Designing a minibinder against a Burkholderiales DUF7716 protein

The site on this DUF7716 domain-containing protein from Burkholderiales posed a problem of mixed chemistry. It was rich in aspartate and glutamate, yet it also held arginines and nonpolar side chains. A binder had to cover the nonpolar surface without stripping water from charged groups and leaving them unpaired. All structures and binding outcomes described here were computed rather than measured.

Target sequence: MNSLTVNSYYKIDDLIEIVKNKEDRDSIYMVYVPDGTDDLSVGMQVYVGDVPDFDEDDNEVFPDFVGNNGLEVGYRRDQFQDVIDLAYRQKPTVSIDEVVECLNHYAEYDDFLDLS

Starting binder, 74 residues: LEEIARRVEKVLRRPRFKREEVEQLIKELEELGEGDVSEKDKKLIAYLIYMLKMLLKGGYPMTYKQRRRRRRAQ

The two are predicted to dock like this:
């Protein structure tokens, strides 16, 4: 079952649940964050949008909504999925707070956080 | 399309890549996208092309923080 709607805002908590339950796997998407975002926080909204295109000079061309609404690329689908899936594999009882911490760690270090 | 996706995945896993091989994969994907393909397959093709072009630009595995840092370092 695929419950993800591309070109929509999601509270990060809800998006994590969708991805955990593998309800996003028939969609191709990019996770966008507000411009200047440092760390994600529980309850924060992110935008699930289409993959950027390229112009004739190989510059990224973002979906119009992304450019018009102060958003930037946060995670590719595969990055977002891998972080979440590994968090739950490491610790099936992981909290949403801890998953967000894993996402922030990955964004900073390009590496997965070890959960204990 | 599945075969080309597998080839792309293999290229992306390698520590190094040949520019010509990546460019050929992009060309093959672009040609497939011009054909009679579903909207779902068009989106997958776009995603694969995106990853390959980011690889050529030196930014493939990078997150937004890492890309931001690289731009500032120049």
């Amino acid at each position: 079952m695929n419950s993800l709607t591309v070109n929509s805002y999601y509270k990060i908590d809800d998006l994590i649940e969708i991805v955990k339950n593998k309800e996003d796997r028939d969609s191709i998407y990019m996770v966008y964050v507000p411009d200047g975002t440092d760390d994600l926080s529980v309850g924060m909204q992110v935008y699930v949008g289409d993959v950027p295109d390229f112009d004739e000079d190989d510059n990224e061309v973002f979906p119009d909504f992304v450019g018009n609404n102060g958003l930037e690329v946060g995670y590719r689908r595969d990055q977002f999925q891998d972080v979440i899936d590994l968090a739950y594999r490491q610790k099936p009882t992981v909290s949403i707070d801890e998953v967000v911490e894993c996402l922030n760690h990955y964004a900073e270090y390009d590496d997965f956080l070890d959960l204990s | 399309l599945e075969e080309i996706a597998r080839r792309v995945e293999k290229v992306l896993r390698r520590p190094r890549f040949k520019r010509e091989e990546v460019e050929q994969l992009i060309k093959e994907l672009e040609e497939l996208g011009e054909g009679d393909v579903s909207e779902k397959d068009k989106k997958l093709i776009a995603y694969l092309i995106y990853m390959l072009k980011m690889l050529l630009k030196g930014g493939y595995p990078m997150t937004y923080k890492q890309r931001r840092r690289r731009r500032r370092a120049q």

In the starting model, the binder's helix 3 laid Y47 and Y50 across a surface that included target I28, M30, V51 and F54. The following loop met target R76, Q79 and A107. Helix 4 set Y64 against target G74 and Y75, while its basic side chains paired with target carboxylates. Each mutant was compared with the reference, meaning the best design up to that point. Residues belong to the binder unless identified as the target's.

1. K43I/Y47R/P61I scored far below the starting design. In helix 3, K43 had paired with target D50, and Y47 had rested on target I28, V51 and R76 while hydrogen-bonding to target D78. The backbone of loop residue P61 had bonded to target Q79. The mutant could not be placed reliably, so its contacts were unknown. Losing both a salt bridge and an aromatic ring was plausibly costly, but no single mutation could be blamed.

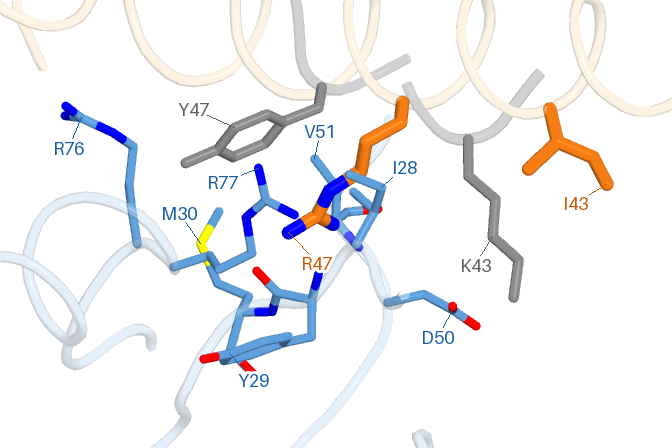
Y47R and K43I, overlaid on the earlier design's pose near target I28, M30, D50, V51 and R76, with old side chains gray, new ones orange and target residues blue. Throughout, dashed lines are the polar contacts of just the one model drawn; the text follows the consensus of the predictions, so the two can differ.

2. With L48Y/M54L, predicted affinity rose, and this mutant became the reference. Both mutations lay in helix 3. Position 48 made no lasting target contact as either residue, and position 54 went from grazing target F54 and E60 to grazing target F54 and R76. In the loop, the backbone bond to target Q79 passed from P61 to M62, T63 reached target D110, and Y60 lost a hydrogen bond to target R76. These small shifts did not clearly explain the gain.

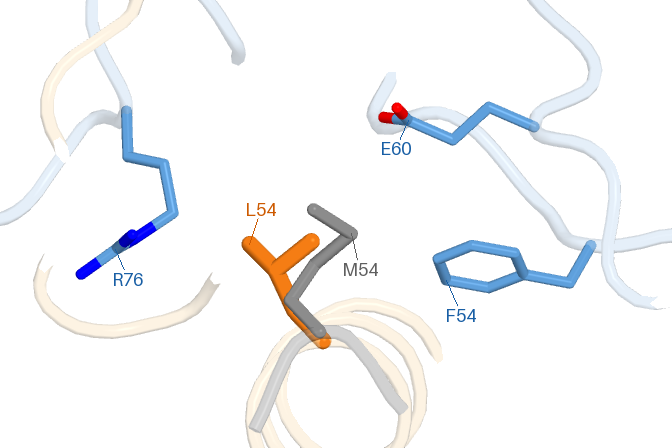
M54L beside target F54, E60 and R76.

3. L1M/K40Y/M51N scored above the reference and replaced it. In helix 3, K40 had formed a salt bridge with target D26, whereas tyrosine lay against both target D26 and I28. An exposed salt bridge often contributes little, so wider coverage by a ring may have been a good trade. Position 1 stayed off the interface, position 51 still only brushed target R76 and D78, and P61 gained backbone bonds to target R76 and Q79. The share of each mutation was unresolved.

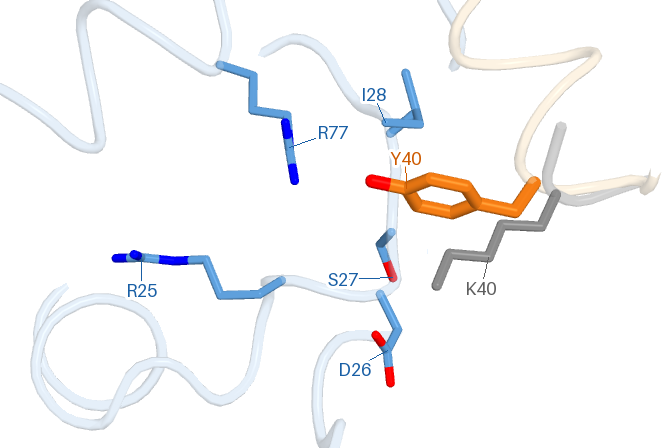
K40Y with target R25, D26, S27, I28 and R77.

4. L54V/T63R left predicted affinity about level and was not kept. Valine in helix 3 sat against target F54 more firmly than leucine had. In the loop, however, arginine lost the contacts of T63 with target Y106, A107 and D110, and the backbone bonds from P61 and M62 disappeared. New contacts, including a salt bridge from R13 to target D82, may have offset those losses.

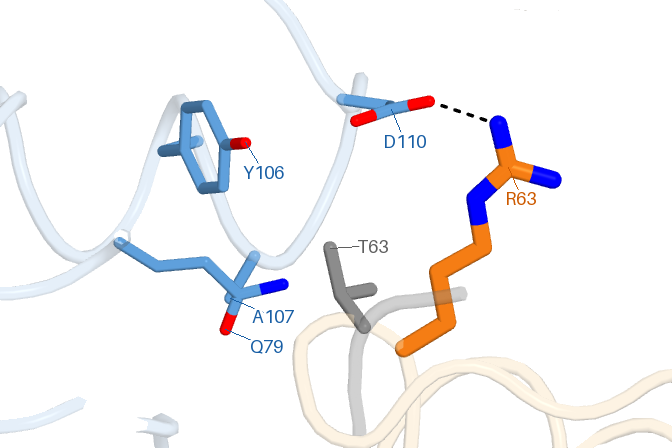
T63R with target Q79, Y106, A107 and D110.

5. L44I/P61W/Q66V was less likely to bind, by the model. Position 44 in helix 3 still touched target I28, and position 66 in helix 4 remained marginal. The clearest change was in the loop, where tryptophan merely skimmed target D110 and lacked proline's backbone bonds to target R76 and Q79. M62 also lost its bond to target R76. Proline restricts backbone rotation, so it may have held this loop in a shape suited to bonding.

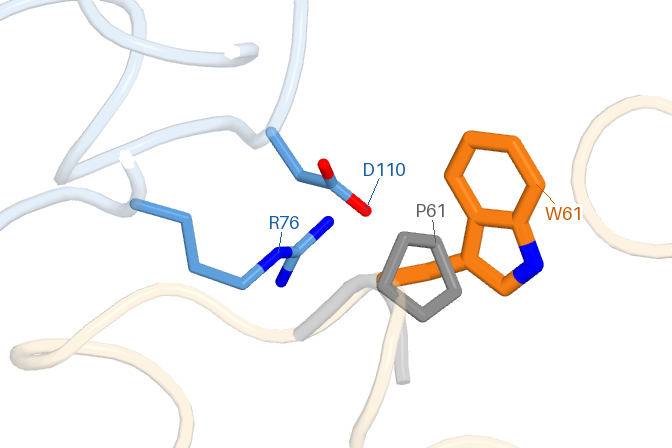
P61W near target R76 and D110.

6. Predicted affinity fell sharply with Y60M/Y64F. Loop position 60 stayed against target R76. In helix 4, phenylalanine lacked the hydroxyl of Y64 and lost the hydrogen bond to the backbone of target D38, although it touched more of the target and formed backbone bonds with target V73 and G74. Meanwhile P61 and M62 lost their bonds to target R76. The segment may have shifted at the loop's expense, through either mutation. Broader contact at one residue did not ensure a better prediction.

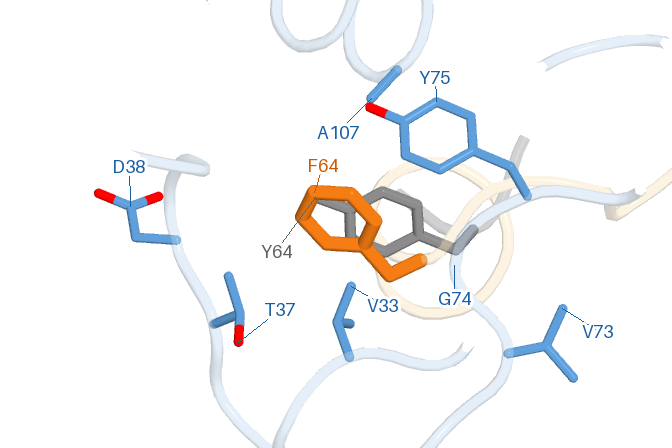
Y64F among target V33, T37, D38, V73, G74, Y75 and A107.

7. M62L/R67I scored below the reference. Leucine preserved the loop's backbone bond to target R76, but isoleucine in helix 4 gave up the salt bridge from R67 to target E60 and found no steady partner. Y47 also lost contact with target M30 and its bond to the backbone of target R77. In this background, nothing appeared to repay those losses.

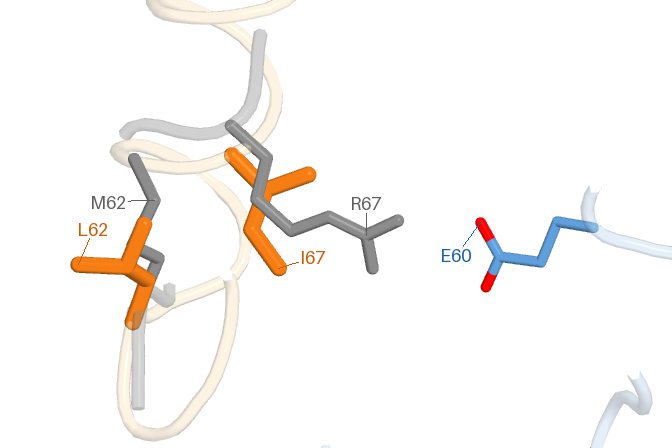
M62L and R67I, shown with target E60.

8. G59D alone raised predicted affinity and was carried forward. Glycine in the loop had only grazed target R76, and aspartate made no persistent target contact, although L54 now settled against target R76. The gain belonged to this mutation, but its mechanism was uncertain. Replacing flexible glycine may have steadied the loop, or the negative charge may have suited the basic residues nearby.

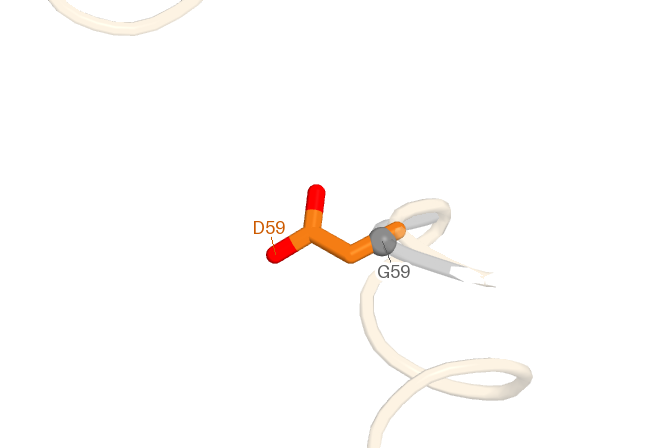
G59D, with no target residue close enough to be drawn.

9. R13K/M62L/R67I lowered predicted affinity. Position 13 in helix 1 was off the interface before and after, and L62 kept the backbone bond to target R76. I67 again forfeited the salt bridge to target E60, this time just brushing target R76. Y47 gained packing with target D78 but lost it with target M30 and R76, while Y64 exchanged target Y75 for target V73. The result echoed mutant 7, which also retained Y64.

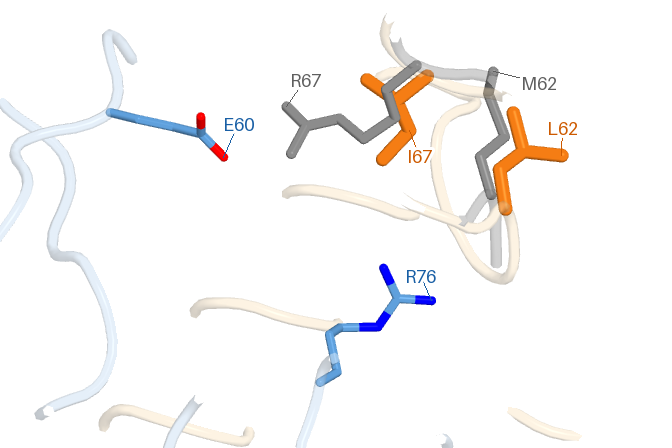
M62L and R67I near target E60 and R76.

10. G33A/E34A/Y64M came out less likely to bind, by the model. Neither helix 2 position engaged the target. Methionine at 64 lay on target V73 and G74, without tyrosine's hydrogen bond to target D38 or its packing against target Y75 and A107. R68 and R69 also lost bonds to the backbone of target T37 and E108. Helix 4 may have been held less well here, though effects of the alanines on the fold could not be excluded.

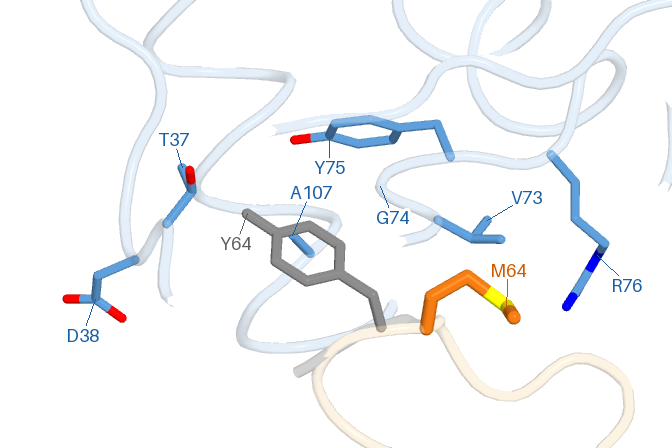
Y64M with target T37, D38, V73, G74, Y75, R76 and A107.

11. K18S scored about the same as the reference, which stayed in place. Neither lysine nor serine at this loop position held a contact with the target. L54 lost its packing against target R76 at little apparent cost, which suggested that this contact alone did not explain the benefit of G59D.

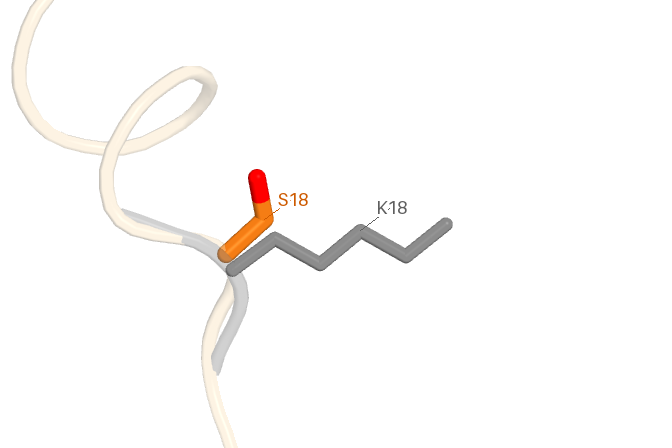
K18S, with no target residue within drawing range.

12. Predicted affinity was essentially unchanged by G35Q/L52M/M62L, and the mutant was set aside. Loop position 35 and helix 3 position 52 remained off the interface. L62 bonded to target R76 as methionine had, consistent with an interaction made through the backbone. M62L therefore looked tolerable, which pointed toward R67I as the likelier cost in mutants 7 and 9.

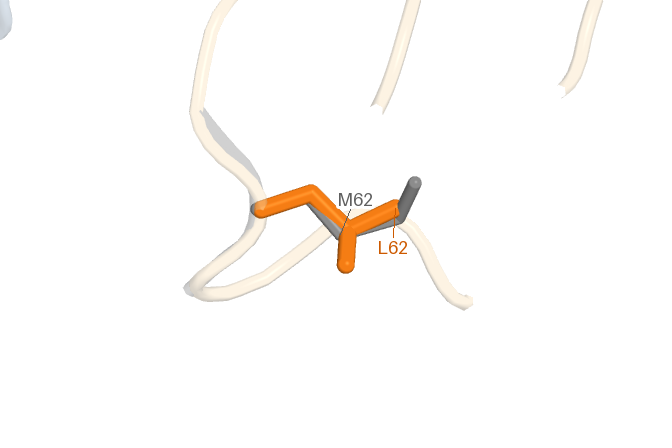
M62L, with no target residue near enough to show.

13. E30Q/M62L/Y64M scored below the reference. Position 30 in helix 2 had no steady target partner, and L62 retained its backbone bond. As in mutant 10, M64 touched target V73 and G74 but lost the bond to target D38, and R68 lost its bond to target T37. Both mutants gained a salt bridge from K53 to target D58, evidently not enough. The repetition suggested that Y64M was unfavorable while R67 was present.

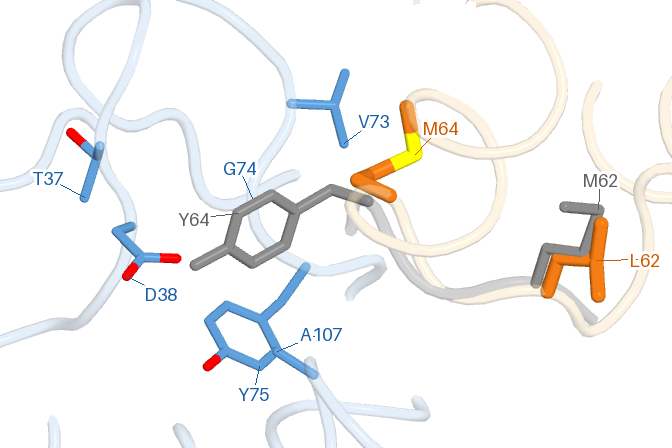
Y64M and M62L with target T37, D38, V73, G74, Y75 and A107.

14. With P61M/Y64K/R67L, predicted affinity fell. Lysine at 64 formed a salt bridge with target E72 and a hydrogen bond to the backbone of target T37, but gave up the ring's packing. L67 could not pair with target E60, and M61 lacked proline's backbone bonds to target R76 and Q79. M62 lost its bond too, as in mutant 5, supporting a structural role for proline without isolating it.

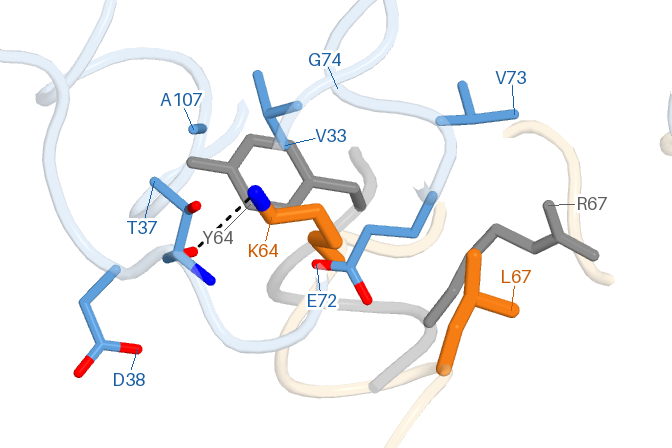
Y64K and R67L near target V33, T37, D38, E72, V73, G74 and A107.

15. M62L/Y64M/R67I scored above the reference and took its place. L62 kept its backbone bond to target R76, M64 now reached target R76 as well as target V73 and G74, and I67 lightly touched that same arginine. Helix 3 adjusted too: A46 met target V51, Y47 packed against target D78, and N51 hydrogen-bonded to target R76. These gains apparently outweighed losses that included the polar bonds from R67 and Y50 to target E60. Y64M and R67I had each appeared only in poorer mutants when apart, so their effects seemed interdependent. Changing both neighbors on helix 4 may have allowed a closer fit around target R76.

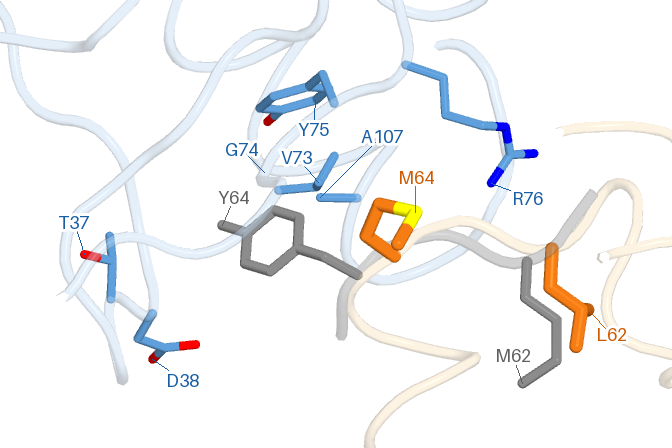
Y64M and M62L among target T37, D38, V73, G74, Y75, R76 and A107.

16. Y40V/Y47D/Y50L was far less likely to bind, by the model, and was discarded. All three mutations removed rings from helix 3. V40 lost contact with target D26 and I28. D47 still touched target I28 and paired with target R77, but no longer covered target M30 and V51. L50 retained only target P52 and F54 from tyrosine's broad footprint. The new salt bridge seemed a poor substitute for so much aromatic packing, though the individual costs were unknown.

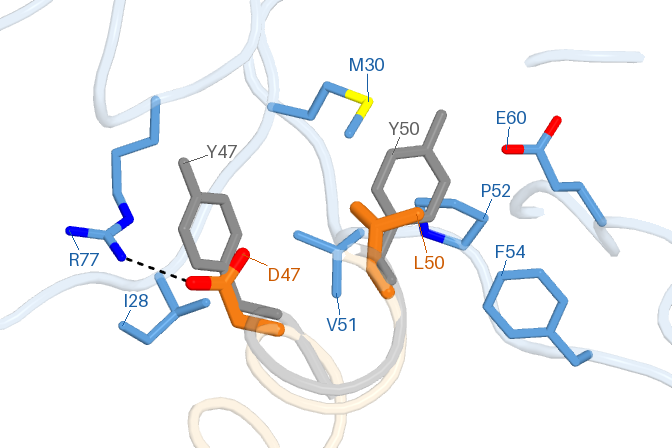
Y50L and Y47D with target I28, M30, V51, P52, F54, E60 and R77.

The best design was mutant 15, which carried L1M/K40Y/L48Y/M51N/M54L/G59D/M62L/Y64M/R67I. It scored far above the start, and its interface was predicted with confidence.

Final sequence: MEEIARRVEKVLRRPRFKREEVEQLIKELEELGEGDVSEYDKKLIAYYIYNLKLLLKGDYPLTMKQIRRRRRAQ

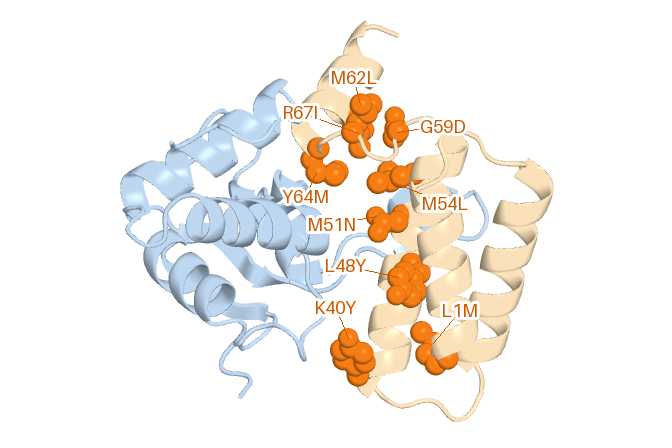
The whole final complex, with the target pale blue, the binder pale orange and side chains that differ from the start as orange spheres.

Against this target, the predictions favored an aromatic face on helix 3, with Y40 over target D26 and I28, Y47 across target I28, M30 and V51, and Y50 reaching target P52 and F54. Tyrosine suited position 47 by offering both a ring and hydrogen bonds to the target backbone. Basic side chains complemented the surrounding acids: K43 paired with target D50, K53 with target D58, K65 with target D38, D39 and E108, R68 with target E72, and R69 with target E108.

They also favored a close fit around target R76, built from N51, L54, M64 and the backbone of P61 and L62. In that loop, aspartate was preferred to glycine at 59, and T63 supplied contact with target Y106, A107 and D110. Nonpolar M64 and I67 were favored as a pair. The changes to avoid, by the model, were stripping the tyrosines from helix 3, replacing P61, and altering 64 or 67 without the matching change at the other, although each of these lessons came from mutants with several mutations.